# Substitutions in a nanobody against a DUF6984 protein

The target is a DUF6984 domain-containing protein. Its site combines strands bearing acidic and hydrophobic side chains with neighbouring loops and an acidic C-terminal tail.

Target sequence: MYRSTDINNFRPPSAVERELISELTAAEFPGRAEVIKQLQQCVVRLIDEDGSLEIGVPHAMAAPVLHRVPTELYGPDVDGVQISVLLHVVDGVCREIEIYKVDGTTIQRMPAIWHRFIPGPDETE

Starting nanobody: QLQLVESGGGLVQAGGSMRLSCAASRNIDDYEMGWHRQAPGKQRELVANILYGYTRYADSVKGRFTISRDNTKNTVYLQMNSLKVEDTAVYYCAAREPYRSSIYWGQGTQVTVSS

Predicted structure:
Amino acid sequence: MYRSTDINNFRPPSAVERELISELTAAEFPGRAEVIKQLQQCVVRLIDEDGSLEIGVPHAMAAPVLHRVPTELYGPDVDGVQISVLLHVVDGVCREIEIYKVDGTTIQRMPAIWHRFIPGPDETE
Amino acid sequence: QLQLVESGGGLVQAGGSMRLSCAASRNIDDYEMGWHRQAPGKQRELVANILYGYTRYADSVKGRFTISRDNTKNTVYLQMNSLKVEDTAVYYCAAREPYRSSIYWGQGTQVTVSS
């Protein structure tokens, strides 16, 4: 069972976390305005060692997103392996910012510059 | 624990096609499924993954590779077309559980593209 000192405690996002939110929401996607409003008023808590966040939104107007993950950031760690950041929106409400290194190894340093991927309406399986 | 078994690798000529399969030991509906590869002397790299209603591809394989899943068979596929010598690598299936940092790996399957 994984535990950290702050995993069960919600708090406002830190300055670094707000910067990440700003990068996630910088490009247009369906439901963006509602997502921004939710994230401006959210609280977060850490859920893993990579810095992934559970999001609490006390009063949410549902965001009409087309995908559970409407926006993604990616960039390389110092060893060249991709780090990804996913905003999860479930039933129109932001629930998680997931951060992971794609090979499962420990993140050494977060990228200074992020690339962004916004799935289109035709991005289905 | 989730078990992943890759199959379908082997030797193929440049310009050819090959389909890899990854059979999971249980339901994979809630996992982020992906394919990674590791060429000799290089770091393991993401090739393609399925992310909650969409797919992502490494720039080097876009337009040539297609990831898909068949949830009724708990299986993920990688269709590889227009293969290049640079695609030679061990290919690994990966499953990531949302809300957790755990990743499950298969043992890998060798793909060798001859010129």

Residues are numbered sequentially along each chain, without an antibody scheme. All structures and outcomes here are computed predictions, which real binding may not follow. Each mutant is made from and compared with the working design, the best so far.

## Serine in place of Arg56

Binder Arg56, in CDR2, forms a salt bridge with target Glu72 and rests against Tyr74 and Phe117. The mutant is predicted to bind less strongly than the starting design. It has no reliable placement, plausibly because serine lacks both reach and charge.

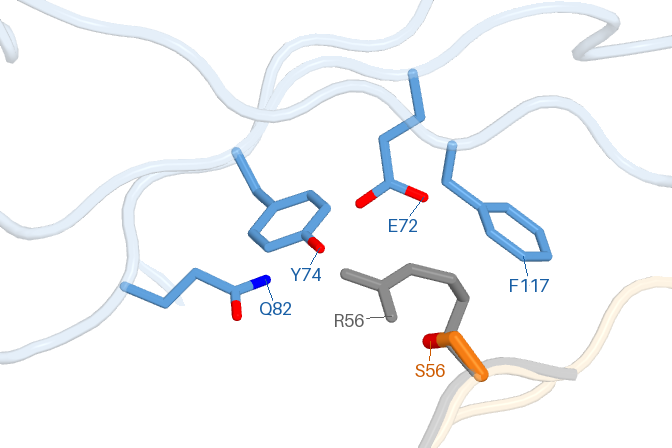
Serine (orange) in place of Arg56 (gray), overlaid on the earlier pose, with target Glu72, Tyr74 and Phe117 in blue. Throughout, dashed lines are the polar contacts of just the one model drawn; some don't hold up in repeat predictions, and the text doesn't count them.

## Valine in place of Tyr54

Binder Tyr54, in CDR2, touches target Val69, Phe117, Pro119 and Glu123 and hydrogen-bonds to Glu72. The binder bearing valine is expected to hold the target far better, and becomes the working design.

Valine contacts target His67, Phe117, Pro119 and Glu123, while CDR3 gains hydrogen bonds to target Glu98 and Tyr100. A compact hydrophobic group may seat the binder better, outweighing losses that include a salt bridge to target Glu125.

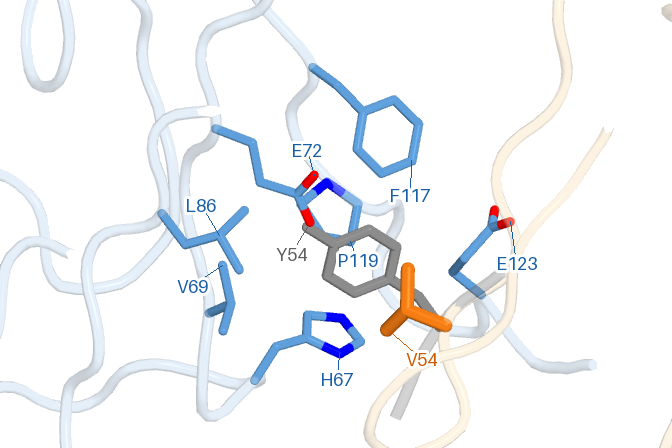
Valine in place of Tyr54, with target His67, Phe117, Pro119 and Glu123.

## Glycine in place of Arg96

Binder Arg96, in CDR3, forms a salt bridge with target Glu98 and lies against Tyr100, hydrogen-bonding to it. With glycine, predicted binding is far worse. No dependable pose emerges, probably because these side-chain interactions anchor the loop.

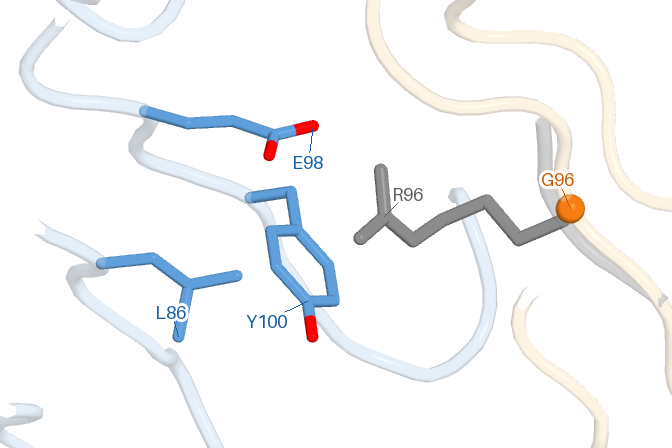
Glycine in place of Arg96, overlaid on the earlier pose, with target Glu98 and Tyr100.

## Serine in place of Val54

Binder Val54 sits among target His67, Phe117, Pro119 and Glu123. Should serine replace it, recognition is expected to deteriorate sharply. The binder's placement becomes uncertain, suggesting that a small hydroxyl group poorly suits this cluster of rings.

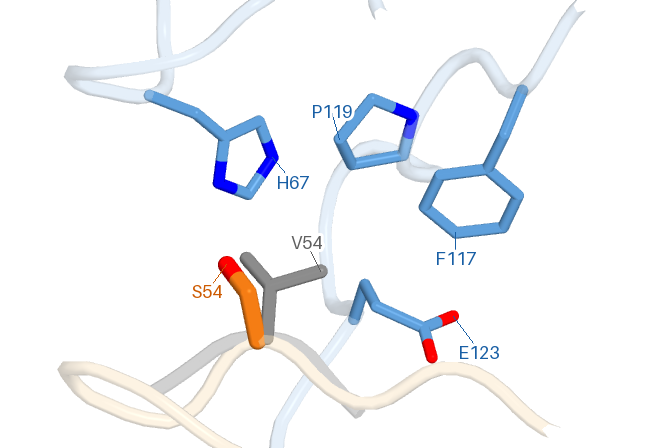
Serine in place of Val54, overlaid on the earlier pose, with target His67, Phe117 and Pro119.

## Asparagine in place of Arg96

Binder Arg96 engages target Glu98 and Tyr100. The asparagine mutant is computed to bind less strongly than the working design. It docks differently, with Asn96 against target Tyr2, so a short neutral amide apparently cannot sustain the original arrangement.

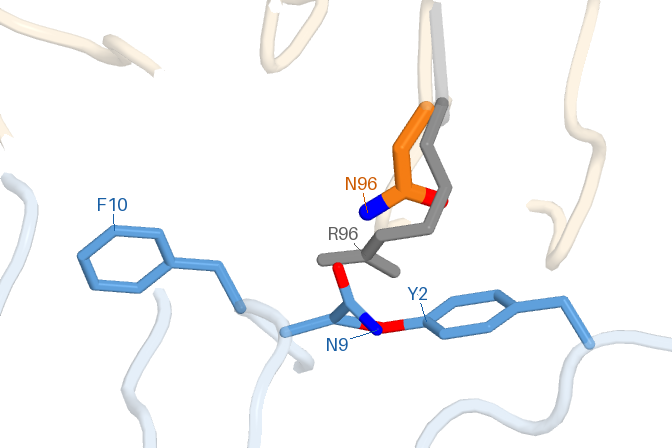
Asparagine in place of Arg96, with the old binder overlaid on the new pose beside target Tyr2, Asn9 and Phe10.

## Methionine in place of Arg56

Binder Arg56 pairs with target Glu72 and touches Tyr74 and Phe117. The binder bearing methionine is predicted to hold far worse. It finds no convincing pose, which suggests that length without charge is insufficient.

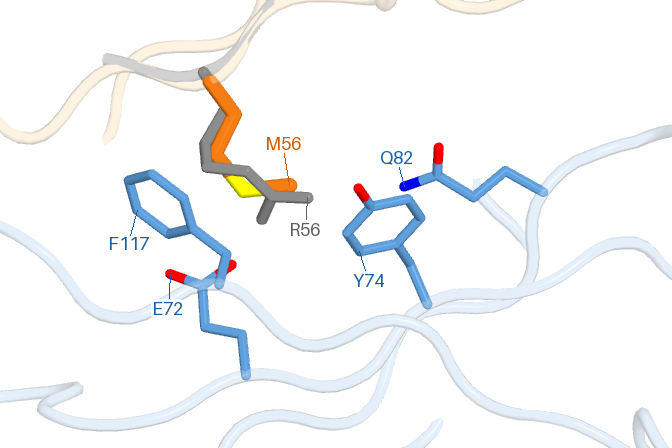
Methionine in place of Arg56, overlaid on the earlier pose, with target Glu72, Tyr74 and Phe117.

## Methionine in place of Arg100

Binder Arg100, in CDR3, only grazes target Glu98. Under this substitution, modelled binding is far worse. Methionine makes no lasting target contact, and neighbouring interactions shift. The contacts do not explain so large an effect, though positive charge near the acidic strand may matter.

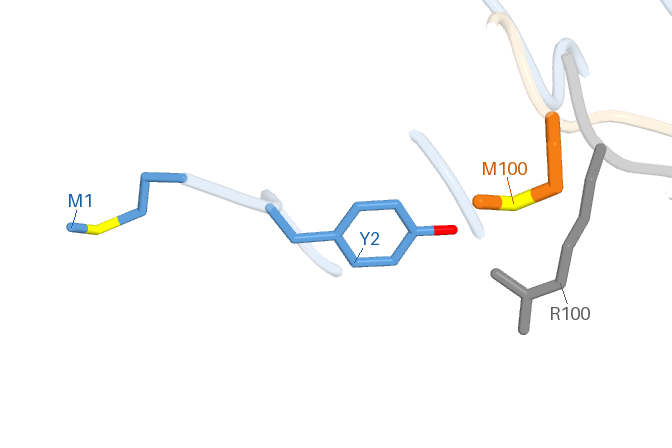
Methionine in place of Arg100, with target Met1 and Tyr2.

## Serine in place of Gly53

Binder Gly53, in CDR2, brushes target Thr124 and Glu125. Should serine replace it, predicted recognition deteriorates greatly. No trustworthy pose results; the turn may need glycine's small size or backbone freedom.

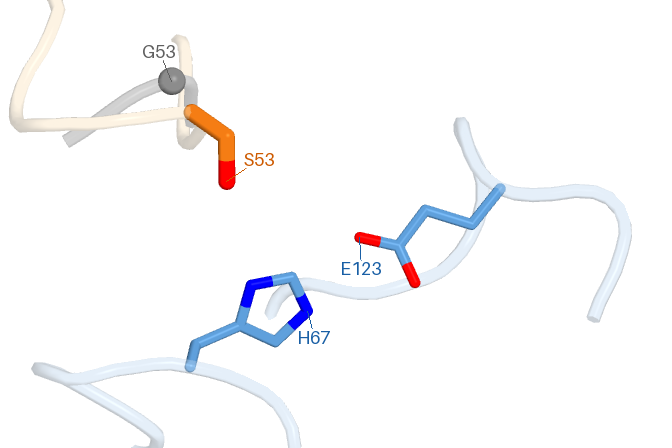
Serine in place of Gly53, with target His67 and Glu123.

## Tryptophan in place of Tyr52

Binder Tyr52, in CDR2, lies against target Arg68 and Val69 and hydrogen-bonds to the arginine. The mutant is predicted to bind far less strongly. Its position is unresolved, perhaps because the larger indole fits poorly and cannot reproduce tyrosine's hydrogen bond.

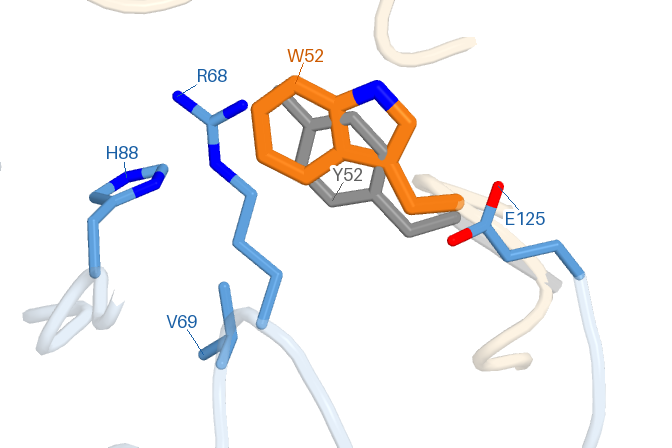
Tryptophan in place of Tyr52, with target Arg68, Val69 and His88.

## Arginine in place of Tyr57

Binder Tyr57, in CDR2, has no persistent target contact. The binder bearing arginine is expected to hold better, and becomes the working design.

Arginine likewise has no steady partner. Binder Glu32 gains contact with target Tyr100, while binder Arg56 leaves target Tyr74. These shifts offer no clear explanation, but longer-range attraction to the acidic tail is possible.

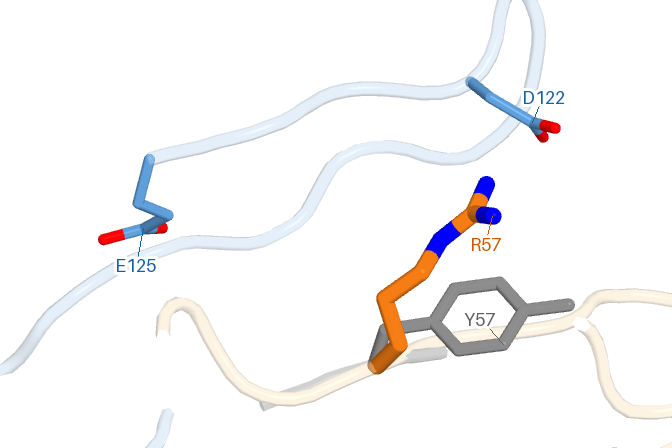
Arginine in place of Tyr57, with target Asp122 and Glu125.

## Serine in place of Arg56, beside Arg57

Binder Arg56 still pairs with target Glu72 and touches Phe117. With serine, computed binding is far worse. The mutant cannot be placed reliably, so the adjacent arginine seems unable to replace the salt bridge.

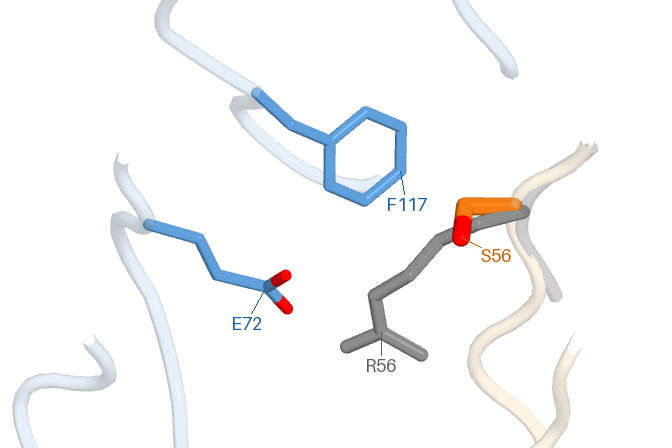
Serine in place of Arg56, overlaid on the earlier pose, with target Glu72 and Phe117.

## Isoleucine in place of Leu51

Binder Leu51, in CDR2, now scarcely reaches target Leu86. Should isoleucine replace it, recognition is predicted to improve, and this mutant becomes the working design.

Isoleucine rests against target Leu86, and binder Thr55 gains hydrogen bonds to the backbone of target Glu123, although binder Glu32 loses its hold on target Tyr100. Branching nearer the backbone may position CDR2 more favorably.

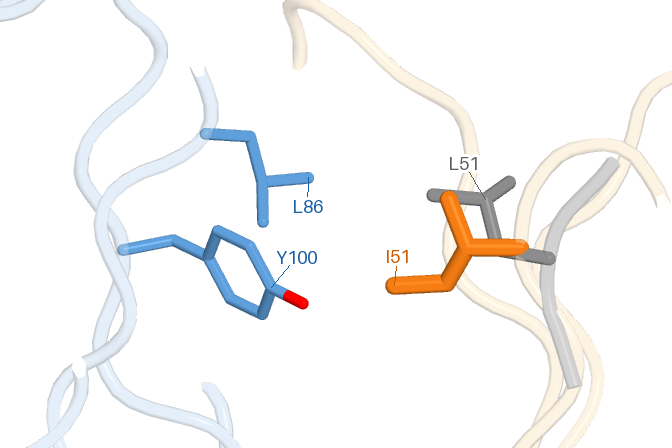
Isoleucine in place of Leu51, with target Leu86 and Tyr100.

## Aspartate in place of Tyr99

Binder Tyr99, in CDR3, hydrogen-bonds to target Arg68 and Glu96. The mutant is expected to bind about as strongly as the working design, which is retained. Aspartate approaches the like charges of target Glu96 and Glu98, with a backbone hydrogen bond to the latter. These contacts do not readily explain the tolerance.

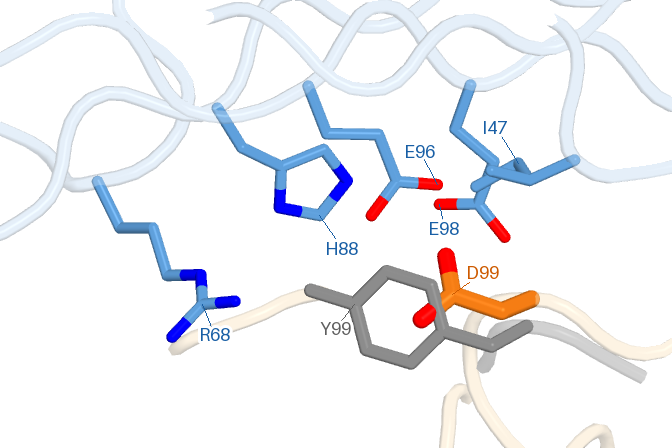
Aspartate in place of Tyr99, with target Arg68, Glu96 and Glu98.

## Leucine in place of Arg56

Binder Arg56 joins target Glu72 in a salt bridge beside Phe117. The binder bearing leucine is modelled as holding far worse. No credible pose appears, again suggesting that hydrophobic bulk cannot replace the charge pair.

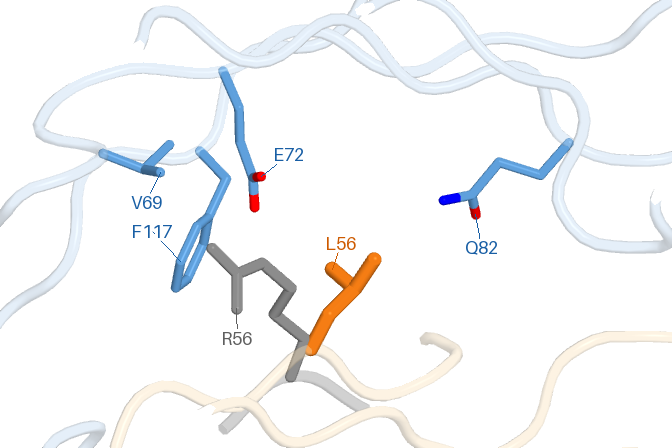
Leucine in place of Arg56, overlaid on the earlier pose, with target Glu72 and Phe117.

## Asparagine in place of Val54

Binder Val54 contacts target His67, Phe117, Pro119 and Glu123. With asparagine, predicted binding is worse. The amide hydrogen-bonds to target His67 and the Val69 backbone, but this apparently fails to repay the lost packing against Phe117 and Pro119.

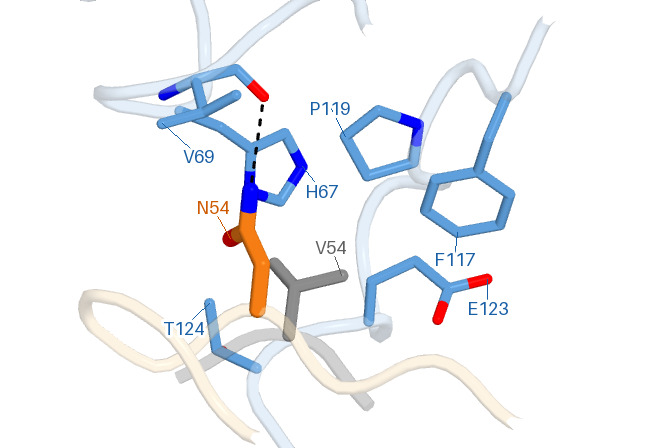
Asparagine in place of Val54, with target His67, Val69, Phe117 and Pro119.

## Isoleucine in place of Val54

Binder Val54 occupies the patch formed by target His67, Phe117, Pro119 and Glu123. Should isoleucine replace it, recognition is expected to continue essentially unaltered, so valine stays. Isoleucine keeps the same partners, suggesting room for an extra carbon but little benefit from it.

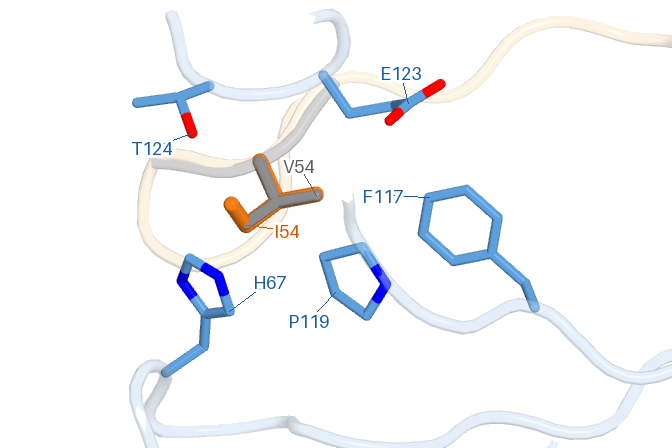
Isoleucine in place of Val54, with target His67, Phe117, Pro119 and Glu123.

## Alanine in place of Val54

Binder Val54 presents its branched side chain to that same patch. The alanine mutant is computed to bind less strongly. Alanine only skims the patch and misses target Phe117. It is probably too small, even though binder Arg57 gains a salt bridge to target Glu123.

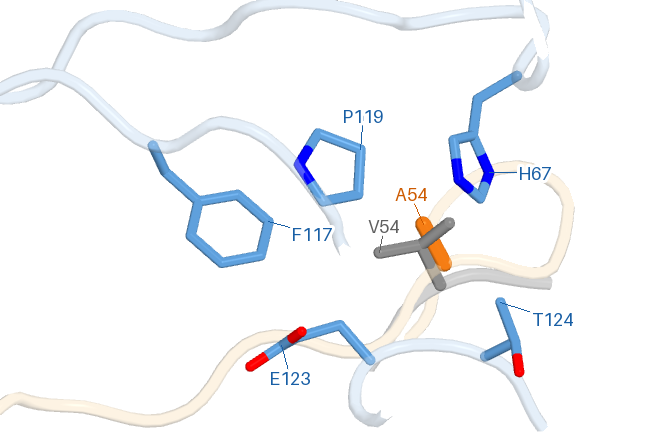
Alanine in place of Val54, with target His67, Phe117, Pro119 and Glu123.

## The design with Ile51, Val54 and Arg57

The best design carries isoleucine in place of Leu51, valine in place of Tyr54 and arginine in place of Tyr57. It is predicted to bind far better than the start, through a confidently modelled interface.

Final sequence: QLQLVESGGGLVQAGGSMRLSCAASRNIDDYEMGWHRQAPGKQRELVANIIYGVTRRADSVKGRFTISRDNTKNTVYLQMNSLKVEDTAVYYCAAREPYRSSIYWGQGTQVTVSS

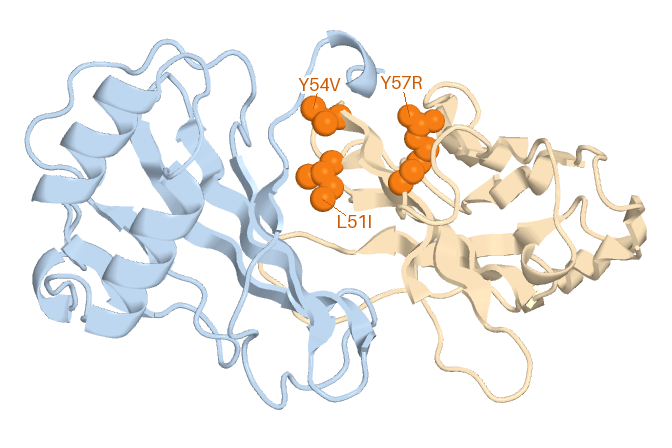
The final complex, with the target pale blue, the binder pale orange and the substituted side chains as orange spheres.

The predictions favor two positive anchors on the binder: Arg56 against target Glu72 and Phe117, and Arg96 against target Glu98 and Tyr100. Every replacement tried at either fares worse. Arginine is also preferred at binder positions 57 and 100 despite little direct contact, although position 99 tolerates an acid.

In CDR2, the predictions favor branched hydrophobic side chains: isoleucine at 51 against target Leu86, and valine or isoleucine at 54 against target His67, Phe117 and Pro119. They also favor keeping binder Tyr52 beside target Arg68, and binder Gly53, which joins Thr55 in making backbone hydrogen bonds to the target's tail. They argue against neutralizing the anchors, enlarging positions 52 or 53, or placing a tiny, polar or bulky aromatic side chain at 54.